Interviewer: The target is a bacterial four-helix bundle protein with this sequence: MLKDLHERVPKFSKQYKYLLGEKMLGCCAECIVLINQISTERENEKRIVYVSEISINISKLLTYVRVANELHQLGKENAYFFLSEKILDILNQTENWKKFLQKR

The starting binder is an antibody Fv: VH: QVQLQQSGAELVRPGTSVKMSCKAAGYTFTDDDMGWIKQRPGHGLEWIGDIDPYNGGTNYNEKFKVKATLTADTSSVTAYMQLSSLTSEDSAIYYCTRIGADNLDYWGQGTLVTVSA VL: DIVMTQSPSSLAMSVGQKVTLSCKSSQSSQSSPLGFGPYAWYQQKPGQSPKMLVYFGIDRDSGVPDRFIGSGSGTDFTLTISSVQAEDLADYFCQQLLKGRYTFGAGTKLELK

Co-folded model of the target and the binder:
């Protein structure tokens, strides 16, 4: 996912690079920060909060990809389908992680 | 506390079938799939398949699709695996394991199956 | 098909040493580049069932000591035991879930010198 965005965002038009591209990359960066926080957190309630925040950021990313597609910033017609399938798989894994923590 | 209690060891002849059980306790049986794992000495762990106790839906490893049949009985809170047409290759320890949100988080004690002529 | 290559096959260590166990998957999950994924590590002591240590690649199960550290990126992931204890003598297995299939590494036997 991050590699795919790193390759595509620089090809956005200048205005959408800042309005949309930076937000998309920011969602990925925030997820990495949250994962590092989980690795040192012992309290299950706080770990559930961090995983929930990851889910929020992945959901935001999916929305931004849809907007980028509607604004014709992705280039190829298949790019939206390609990116959205990846994002949905990540979201599903994140939701399963949250469900597992709630069982603990 | 989650517990999976498996049936006892089986000594069986080639060409026969065996059916083993896995009785669940400490959680809502229909909430989580039950997986089955084969372990032979020196061969590590192999996933056989899993069953959804709620609806009986199964997902098999293609390697075991003819060999193994998975069932579940919600009234007895028990999952079952039947192995058919036994050969020496089927001699192993078989584990049941709970699949909690895709993780194999609780394991039974294992059922040893020995296939001997 | 999905293949998990685990190394080393066996390892003899002294108490207090750092141990790194390695697994390489033939296929990457979509979340692996972010630092988590459908990966797990299991410990199996002689005569016992496997016990889950780490799930989603990085998260320790309840009651697992801090010395067990899961990490990974892409197709490569590791279990590190920062300071091996006598009770850590066991077989260790990695596992991936991808496309509805559970695949295990061949295992690593950890022994004390």
């Amino acid at each position: 996912m991050l590699k795919d965005l790193h390759e595509r965002v620089p090809k956005f038009s200048k205005q959408y690079k800042y309005l949309l591209g930076e937000k998309m990359l920011g969602c990925c960066a925030e997820c990495i920060v949250l994962i590092n926080q989980i690795s040192t957190e012992r309290e299950n309630e706080k770990r559930i909060v961090y995983v929930s925040e990851i889910s929020i950021n992945i959901s935001k990313l999916l929305t931004y990809v849809r907007v980028a597609n509607e604004l014709h910033q992705l280039g190829k017609e298949n790019a939206y389908f390609f990116l959205s399938e990846k994002i949905l798989d990540i979201l599903n894994q994140t939701e399963n992680w949250k469900k597992f923590l709630q069982k603990r | 506390q989650v517990q999976l209690q498996q049936s006892g060891a089986e000594l069986v002849r080639p060409g026969t079938s065996v059916k083993m059980s896995c009785k669940a306790a400490g959680y809502t049986f229909t909430d989580d799939d039950m997986g089955w794992i084969k372990q032979r000495p020196g061969h590590g762990l192999e996933w056989i398949g899993d069953i959804d106790p709620y609806n009986g839906g199964t997902n098999y490893n293609e390697k075991f699709k003819v060999k193994a049949t998975l069932t579940a009985d919600t009234s007895s809170v028990t999952a079952y695996m039947q192995l058919s047409s036994l050969t020496s290759e089927d001699s192993a320890i078989y584990y049941c394991t709970r699949i909690g949100a895709d993780n194999l988080d609780y394991w039974g004690q294992g059922t040893l199956v020995t296939v001997s002529a | 098909d999905i293949v998990m290559t685990q190394s080393p096959s066996s390892l003899a260590m002294s108490v207090g040493q750092k141990v790194t166990l390695s697994c390489k998957s033939s296929q990457s999950s979509q979340s692996s580049p972010l630092g988590f994924g459908p990966y797990a590590w299991y410990q199996q002591k002689p005569g016992q069932s496997p016990k889950m240590l780490v799930y989603f690649g990085i998260d320790r199960d309840s009651g697992v000591p801090d010395r067990f550290i899961g990490s990974g990126s892409g197709t490569d992931f590791t279990l590190t035991i920062s300071s091996v204890q006598a009770e850590d003598l066991a077989d260790y297995f990695c596992q991936q879930l991808l496309k509805g299939r559970y695949t295990f590494g061949a295992g690593t036997k950890l022994e004390l010198k």

Where do they meet?

Designer: Light-chain loops lie across target I35, I90 and W97, and both chains touch target F100. Around this hydrophobic patch, acidic binder residues pair with target R42, R47, K103 and R104. Numbering runs sequentially along each chain, without an antibody scheme. All structures and binding changes here are computational predictions, not measurements.

Interviewer: What happens with heavy-chain D102N plus light-chain Q30D and F36V?

Designer: Heavy-chain D102 hydrogen-bonds to target N96. Light-chain Q30 rests against target K86, D89 and I90, and light-chain F36 against target I35 and W97. The variant ranks far lower and has no reliable pose, so the start remains our baseline. Shrinking the aromatic side chain may leave a hydrophobic gap, but no swap is isolated.

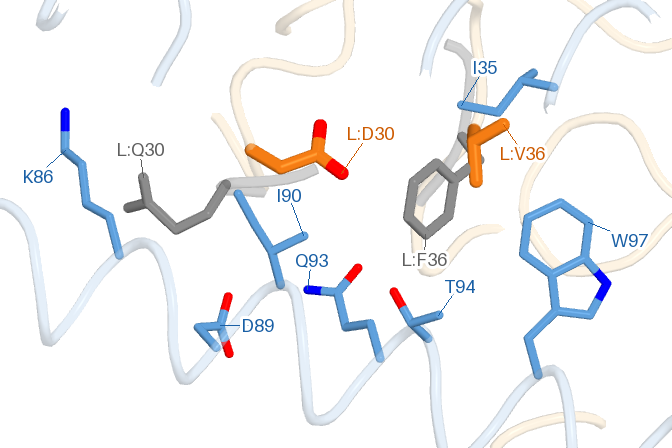
Light-chain F36V and Q30D are laid onto the earlier pose near target I35, K86, I90 and W97, with old side chains gray, new ones orange and target residues blue. These views use one predicted model apiece and draw its polar contacts as dashes; the text counts only contacts that most of the models share.

Interviewer: And light-chain Q30P alone?

Designer: Replacing that glutamine beside target K86, D89 and I90 gives a predicted gain and a new baseline. Proline keeps those contacts, while light-chain L34, F36 and I58 pick up target C31, I54 and I38, respectively. Its ring restricts the backbone, which may hold the loop in a shape that fits the helices.

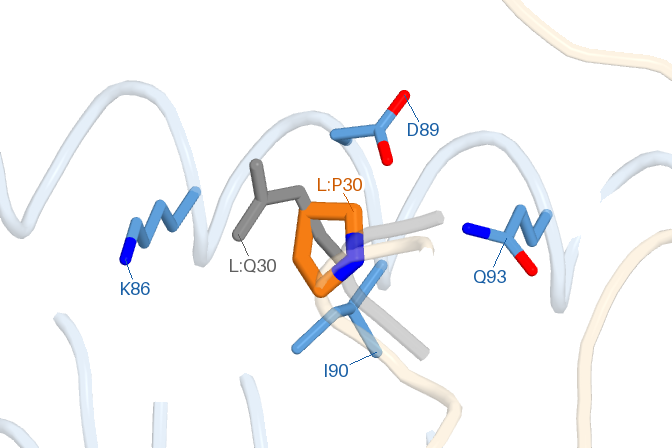
Light-chain Q30P is shown beside target K86, D89, I90 and Q93.

Interviewer: What about heavy-chain Y106G with light-chain L34M?

Designer: The tyrosine grazes target R104, and the leucine nestles against target C28, C31 and I90. The pair is computed to be highly unfavorable and is dropped. With no trustworthy placement, I can only suggest that glycine loosens the heavy-chain loop or that flexible methionine fits less snugly.

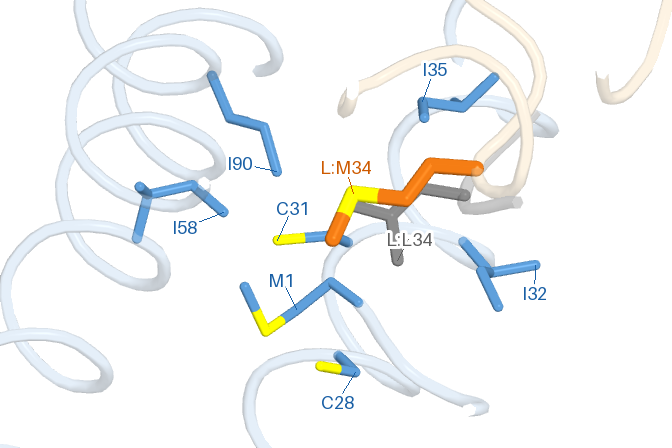
Light-chain L34M appears among target C28, C31, I32 and I90.

Interviewer: How does heavy-chain D102N fare with light-chain P33E?

Designer: The aspartate has its hydrogen bond to target N96, while the proline only skims target M1, L2 and I32. Predicted affinity rises, and both swaps join the baseline. The glutamate hydrogen-bonds to the backbone of target M1, L2 and K3 and leans on L2, whereas the asparagine loses the N96 bond. A carboxylate suits exposed backbone NH groups at the start of a helix, a plausible benefit, although the swaps' contributions cannot be separated.

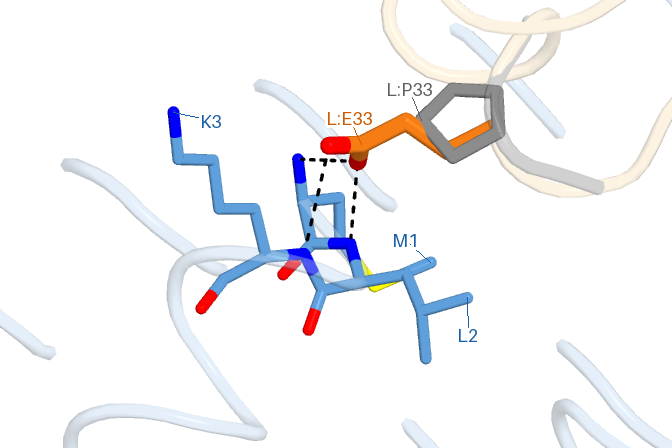
Light-chain P33E is drawn with target M1, L2 and K3.

Interviewer: What does heavy-chain D52N do?

Designer: That aspartate has no consistent contact with the target. The modelled interaction gets weaker, so the baseline stands. Asparagine makes no steady contact either, while light-chain E33 loses its packing on target L2 and sits near the like-charged target D4. The contacts don't explain how the swap would cause that.

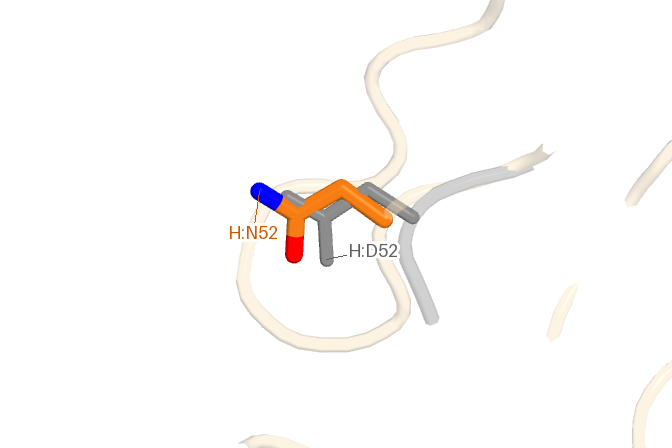
Heavy-chain D52N is shown with no target residue close enough to draw.

Interviewer: Suppose heavy-chain D52N comes with heavy-chain G100S and light-chain D59S?

Designer: Heavy-chain D52 is off the interface, and heavy-chain G100 brushes target F100 and K103. Light-chain D59 forms a salt bridge with target R47 and both touches and hydrogen-bonds to target W97. The ranking is essentially unchanged, and nothing carries forward. Heavy-chain S100 meets target F100 and hydrogen-bonds to target K103, while light-chain S59 keeps only a hydrogen bond to target R47. Gains and losses may cancel.

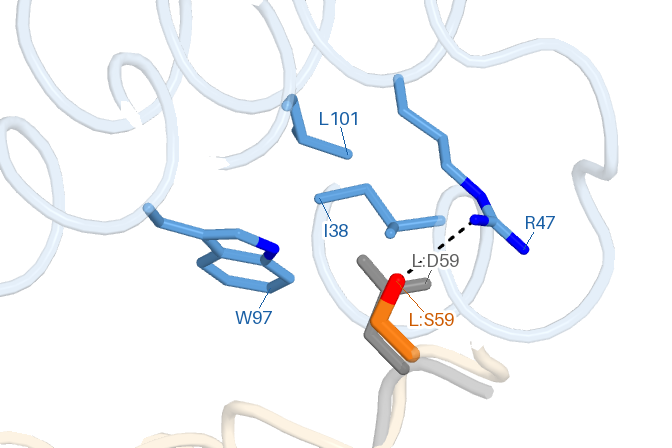
Light-chain D59S appears with target I38, R47, W97 and L101.

Interviewer: And heavy-chain Y106L with light-chain L34F and G37L?

Designer: In this baseline the tyrosine hydrogen-bonds to target R104, the leucine contacts target C28 and I90, and the glycine has no regular partner. The predicted loss is large, so the variant is set aside. Its pose is uncertain. Bulkier side chains may crowd the light-chain loop, or losing the tyrosine may matter.

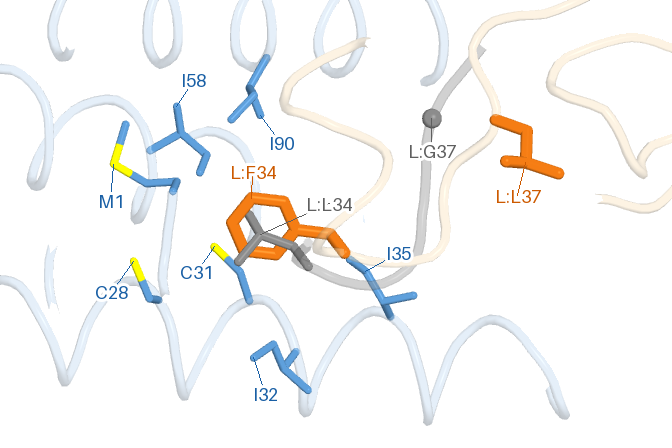
Light-chain L34F and G37L are shown near target C28, C31, I35 and I90.

Interviewer: What about light-chain D59S with light-chain R101Q?

Designer: The aspartate holds target R47 and W97, while the arginine has no lasting target contact. This ranks lower and is not kept. The serine scarcely reaches target I38, R47 and W97, the glutamine stays off the interface, and light-chain S31 and E33 lose contacts. The missing salt bridge probably contributes.

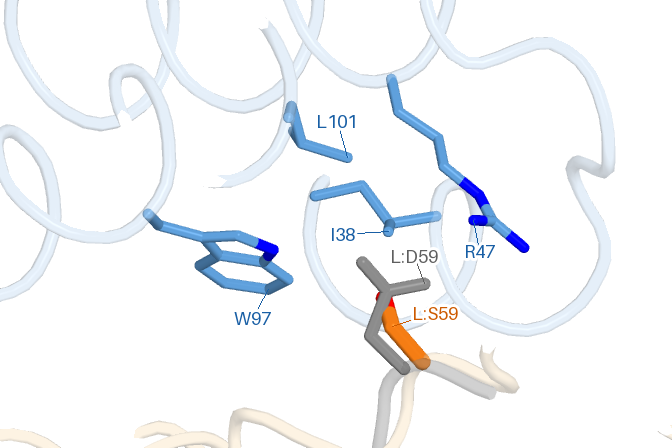
Light-chain D59S is drawn beside target I38, R47, W97 and L101.

Interviewer: How about heavy-chain M34I?

Designer: The methionine makes no steady target contact. Predicted affinity stays about level, and the baseline is retained. Isoleucine finds no partner either, consistent with a conservative swap away from the interface.

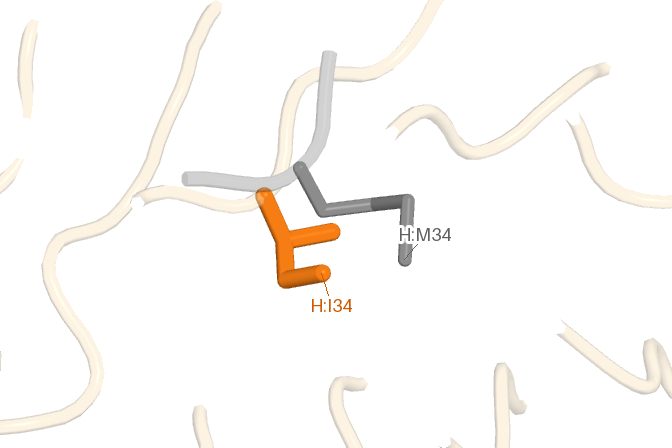
Heavy-chain M34I appears with no target residue near enough to include.

Interviewer: What comes of light-chain P30D and S31G?

Designer: The proline lies against target K86, D89 and I90, and the serine against I90 too. Predicted affinity falls, so both stay as they are. Aspartate gains a salt bridge to target K86 and a backbone hydrogen bond to target Q93, but sits near negative target D89. Glycine hardly reaches target I90, and light-chain L34 loses that contact. Repulsion and a floppier loop may outweigh the new bonds.

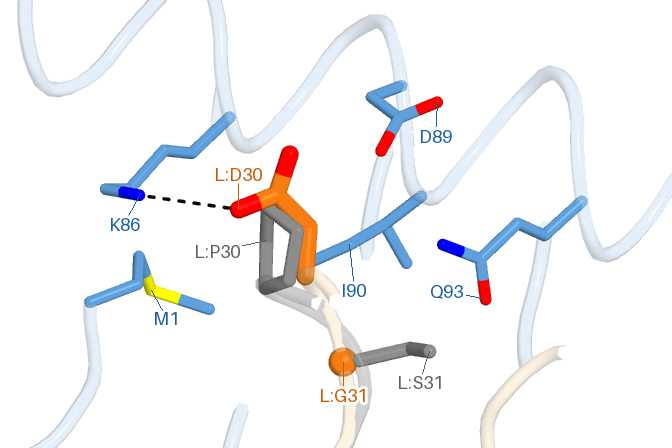
Light-chain P30D and S31G are shown with target K86, D89, I90 and Q93.

Interviewer: And heavy-chain N102D and N103L with light-chain P38N?

Designer: Heavy-chain N102 skims target N96, heavy-chain N103 rests on target F100, and the proline meets target Q93. The modelled interaction gets much weaker, leaving the baseline intact. Aspartate restores the hydrogen bond to target N96 and leucine still touches target F100, but light-chain N38 only grazes target Q93, and light-chain E33 loses its hold on target L2. Removing proline may unsettle that loop, though the heavy-chain swaps could share the blame.

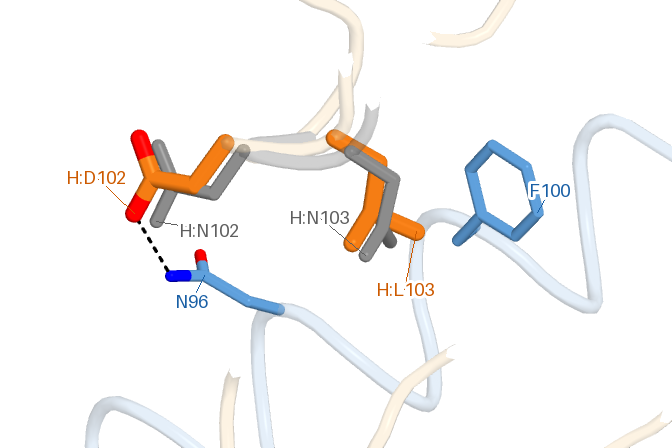
Heavy-chain N103L and N102D appear beside target N96 and F100.

Interviewer: What about heavy-chain G100A with light-chain P30W?

Designer: The glycine lightly touches target F100 and K103, and the proline sits on target K86, D89 and I90. The combination is computed to be unfavorable and is discarded. Alanine packs more closely and tryptophan keeps proline's partners, but heavy-chain Y106 loses its hydrogen bond to target R104 and light-chain E33 its packing on target L2. Added bulk may be no substitute for proline's rigidity.

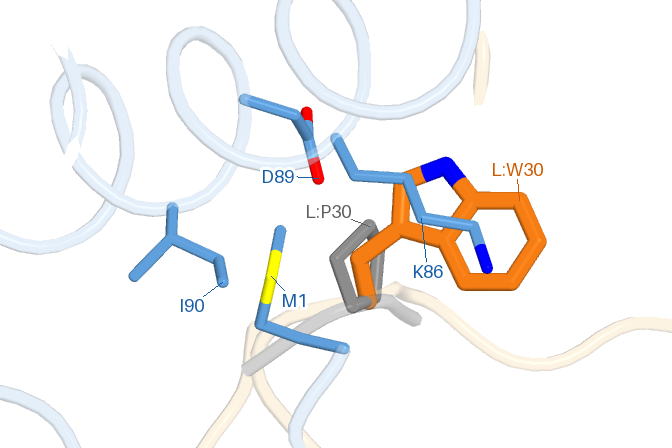
Light-chain P30W is drawn with target M1, K86, D89 and I90.

Interviewer: How does heavy-chain N102A do with light-chain D59S?

Designer: The asparagine just brushes target N96, while the aspartate engages target R47 and W97. The result is a predicted loss, and neither swap is kept. Alanine has no steady contact, and serine only skims target I38 and W97. Giving up the charge pair again looks costly, though that swap never appears alone.

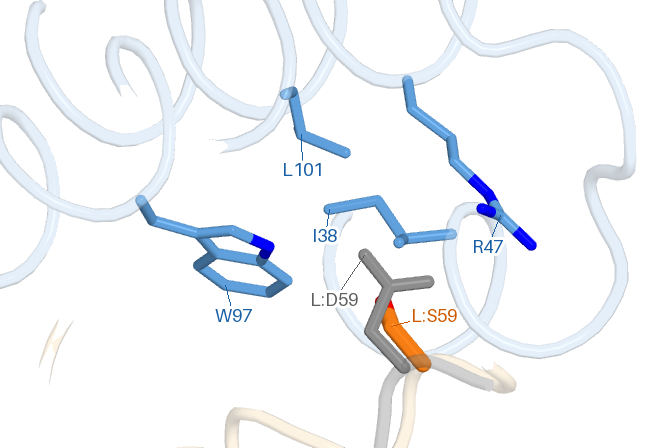
Light-chain D59S is shown among target I38, R47, W97 and L101.

Interviewer: And heavy-chain G100S with light-chain F56L and L97F?

Designer: The glycine grazes target F100 and K103, light-chain F56 covers target Q93, N96 and W97, and light-chain L97 has no regular target contact. This variant ranks higher and becomes the baseline. Serine again touches target F100 and hydrogen-bonds to target K103, a bond alanine's side chain cannot make. Light-chain L56 retains target Q93 and W97, while light-chain F97 stays off the interface. The hydroxyl may help, but any of the swaps could contribute.

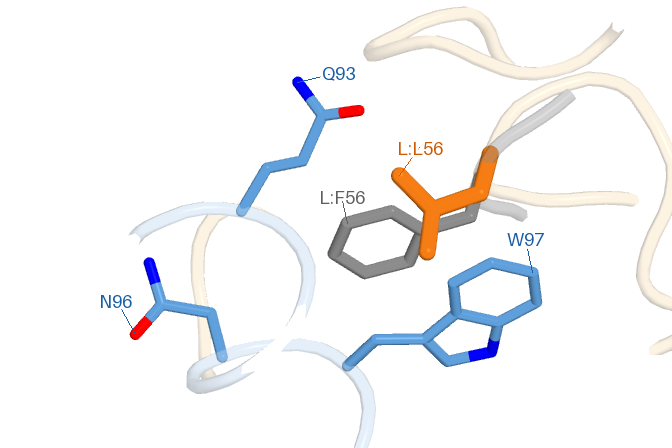
Light-chain F56L appears with target Q93, N96 and W97.

Interviewer: What about heavy-chain Y106D with light-chain L34E and L56Y?

Designer: Heavy-chain Y106 now just skims target R104. Light-chain L34 sits among target M1, C28, C31 and I90, and light-chain L56 against target Q93 and W97. Predicted affinity falls sharply, so the baseline holds. No dependable pose emerges. Burying a charge in the hydrophobic site of light-chain L34 is one plausible cause.

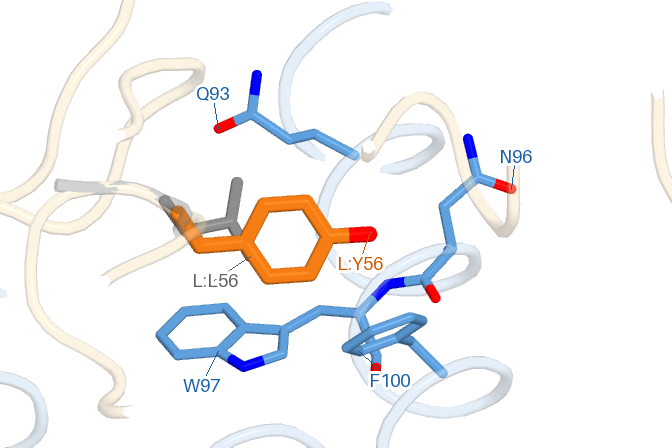
Light-chain L56Y is laid onto the earlier pose beside target Q93, N96, W97 and F100.

Interviewer: Which design ranks highest overall?

Designer: The one carrying heavy-chain G100S and D102N with light-chain Q30P, P33E, F56L and L97F. It ranks far above the start, with moderate confidence in its predicted interface. Its sequence is: VH: QVQLQQSGAELVRPGTSVKMSCKAAGYTFTDDDMGWIKQRPGHGLEWIGDIDPYNGGTNYNEKFKVKATLTADTSSVTAYMQLSSLTSEDSAIYYCTRISANNLDYWGQGTLVTVSA VL: DIVMTQSPSSLAMSVGQKVTLSCKSSQSSPSSELGFGPYAWYQQKPGQSPKMLVYLGIDRDSGVPDRFIGSGSGTDFTLTISSVQAEDLADYFCQQFLKGRYTFGAGTKLELK

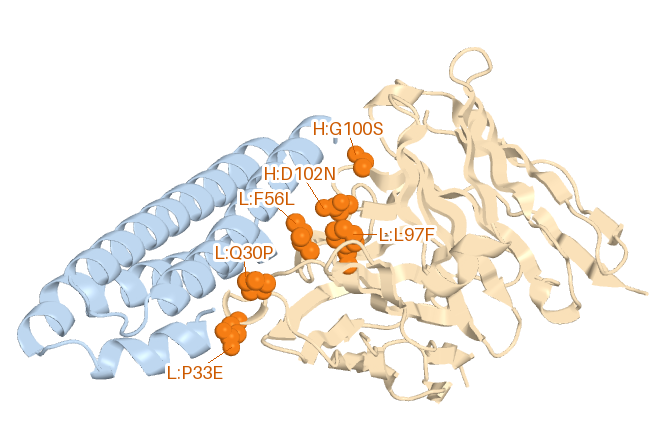
The whole final complex shows the target in pale blue and the binder in pale orange, with side chains that differ from the start as orange spheres.

Interviewer: So what does this target want from a binder?

Designer: The predictions favor a hydrophobic center, with light-chain L34 against target C28, C31 and I90, light-chain F36, L56 and I58 around target W97, and both chains covering target F100. They also favor proline at light-chain position 30, the only swap with a predicted gain on its own.

At the rim, they favor acidic or hydrogen-bonding partners. Light-chain E33 meets the target's N-terminal backbone, and light-chain D59 and D66 pair with target R47 and R42. Heavy-chain D32 and S100 engage target K103, while heavy-chain D105 and light-chain D61 pair with target R104.

They argue against shrinking light-chain F36, removing the charge of light-chain D59, or replacing light-chain P30 or P38, although that evidence comes from combined swaps. Changing light-chain L34 and heavy-chain Y106 together ranks far lower every time, and even heavy-chain D52, away from the interface, is favored over asparagine.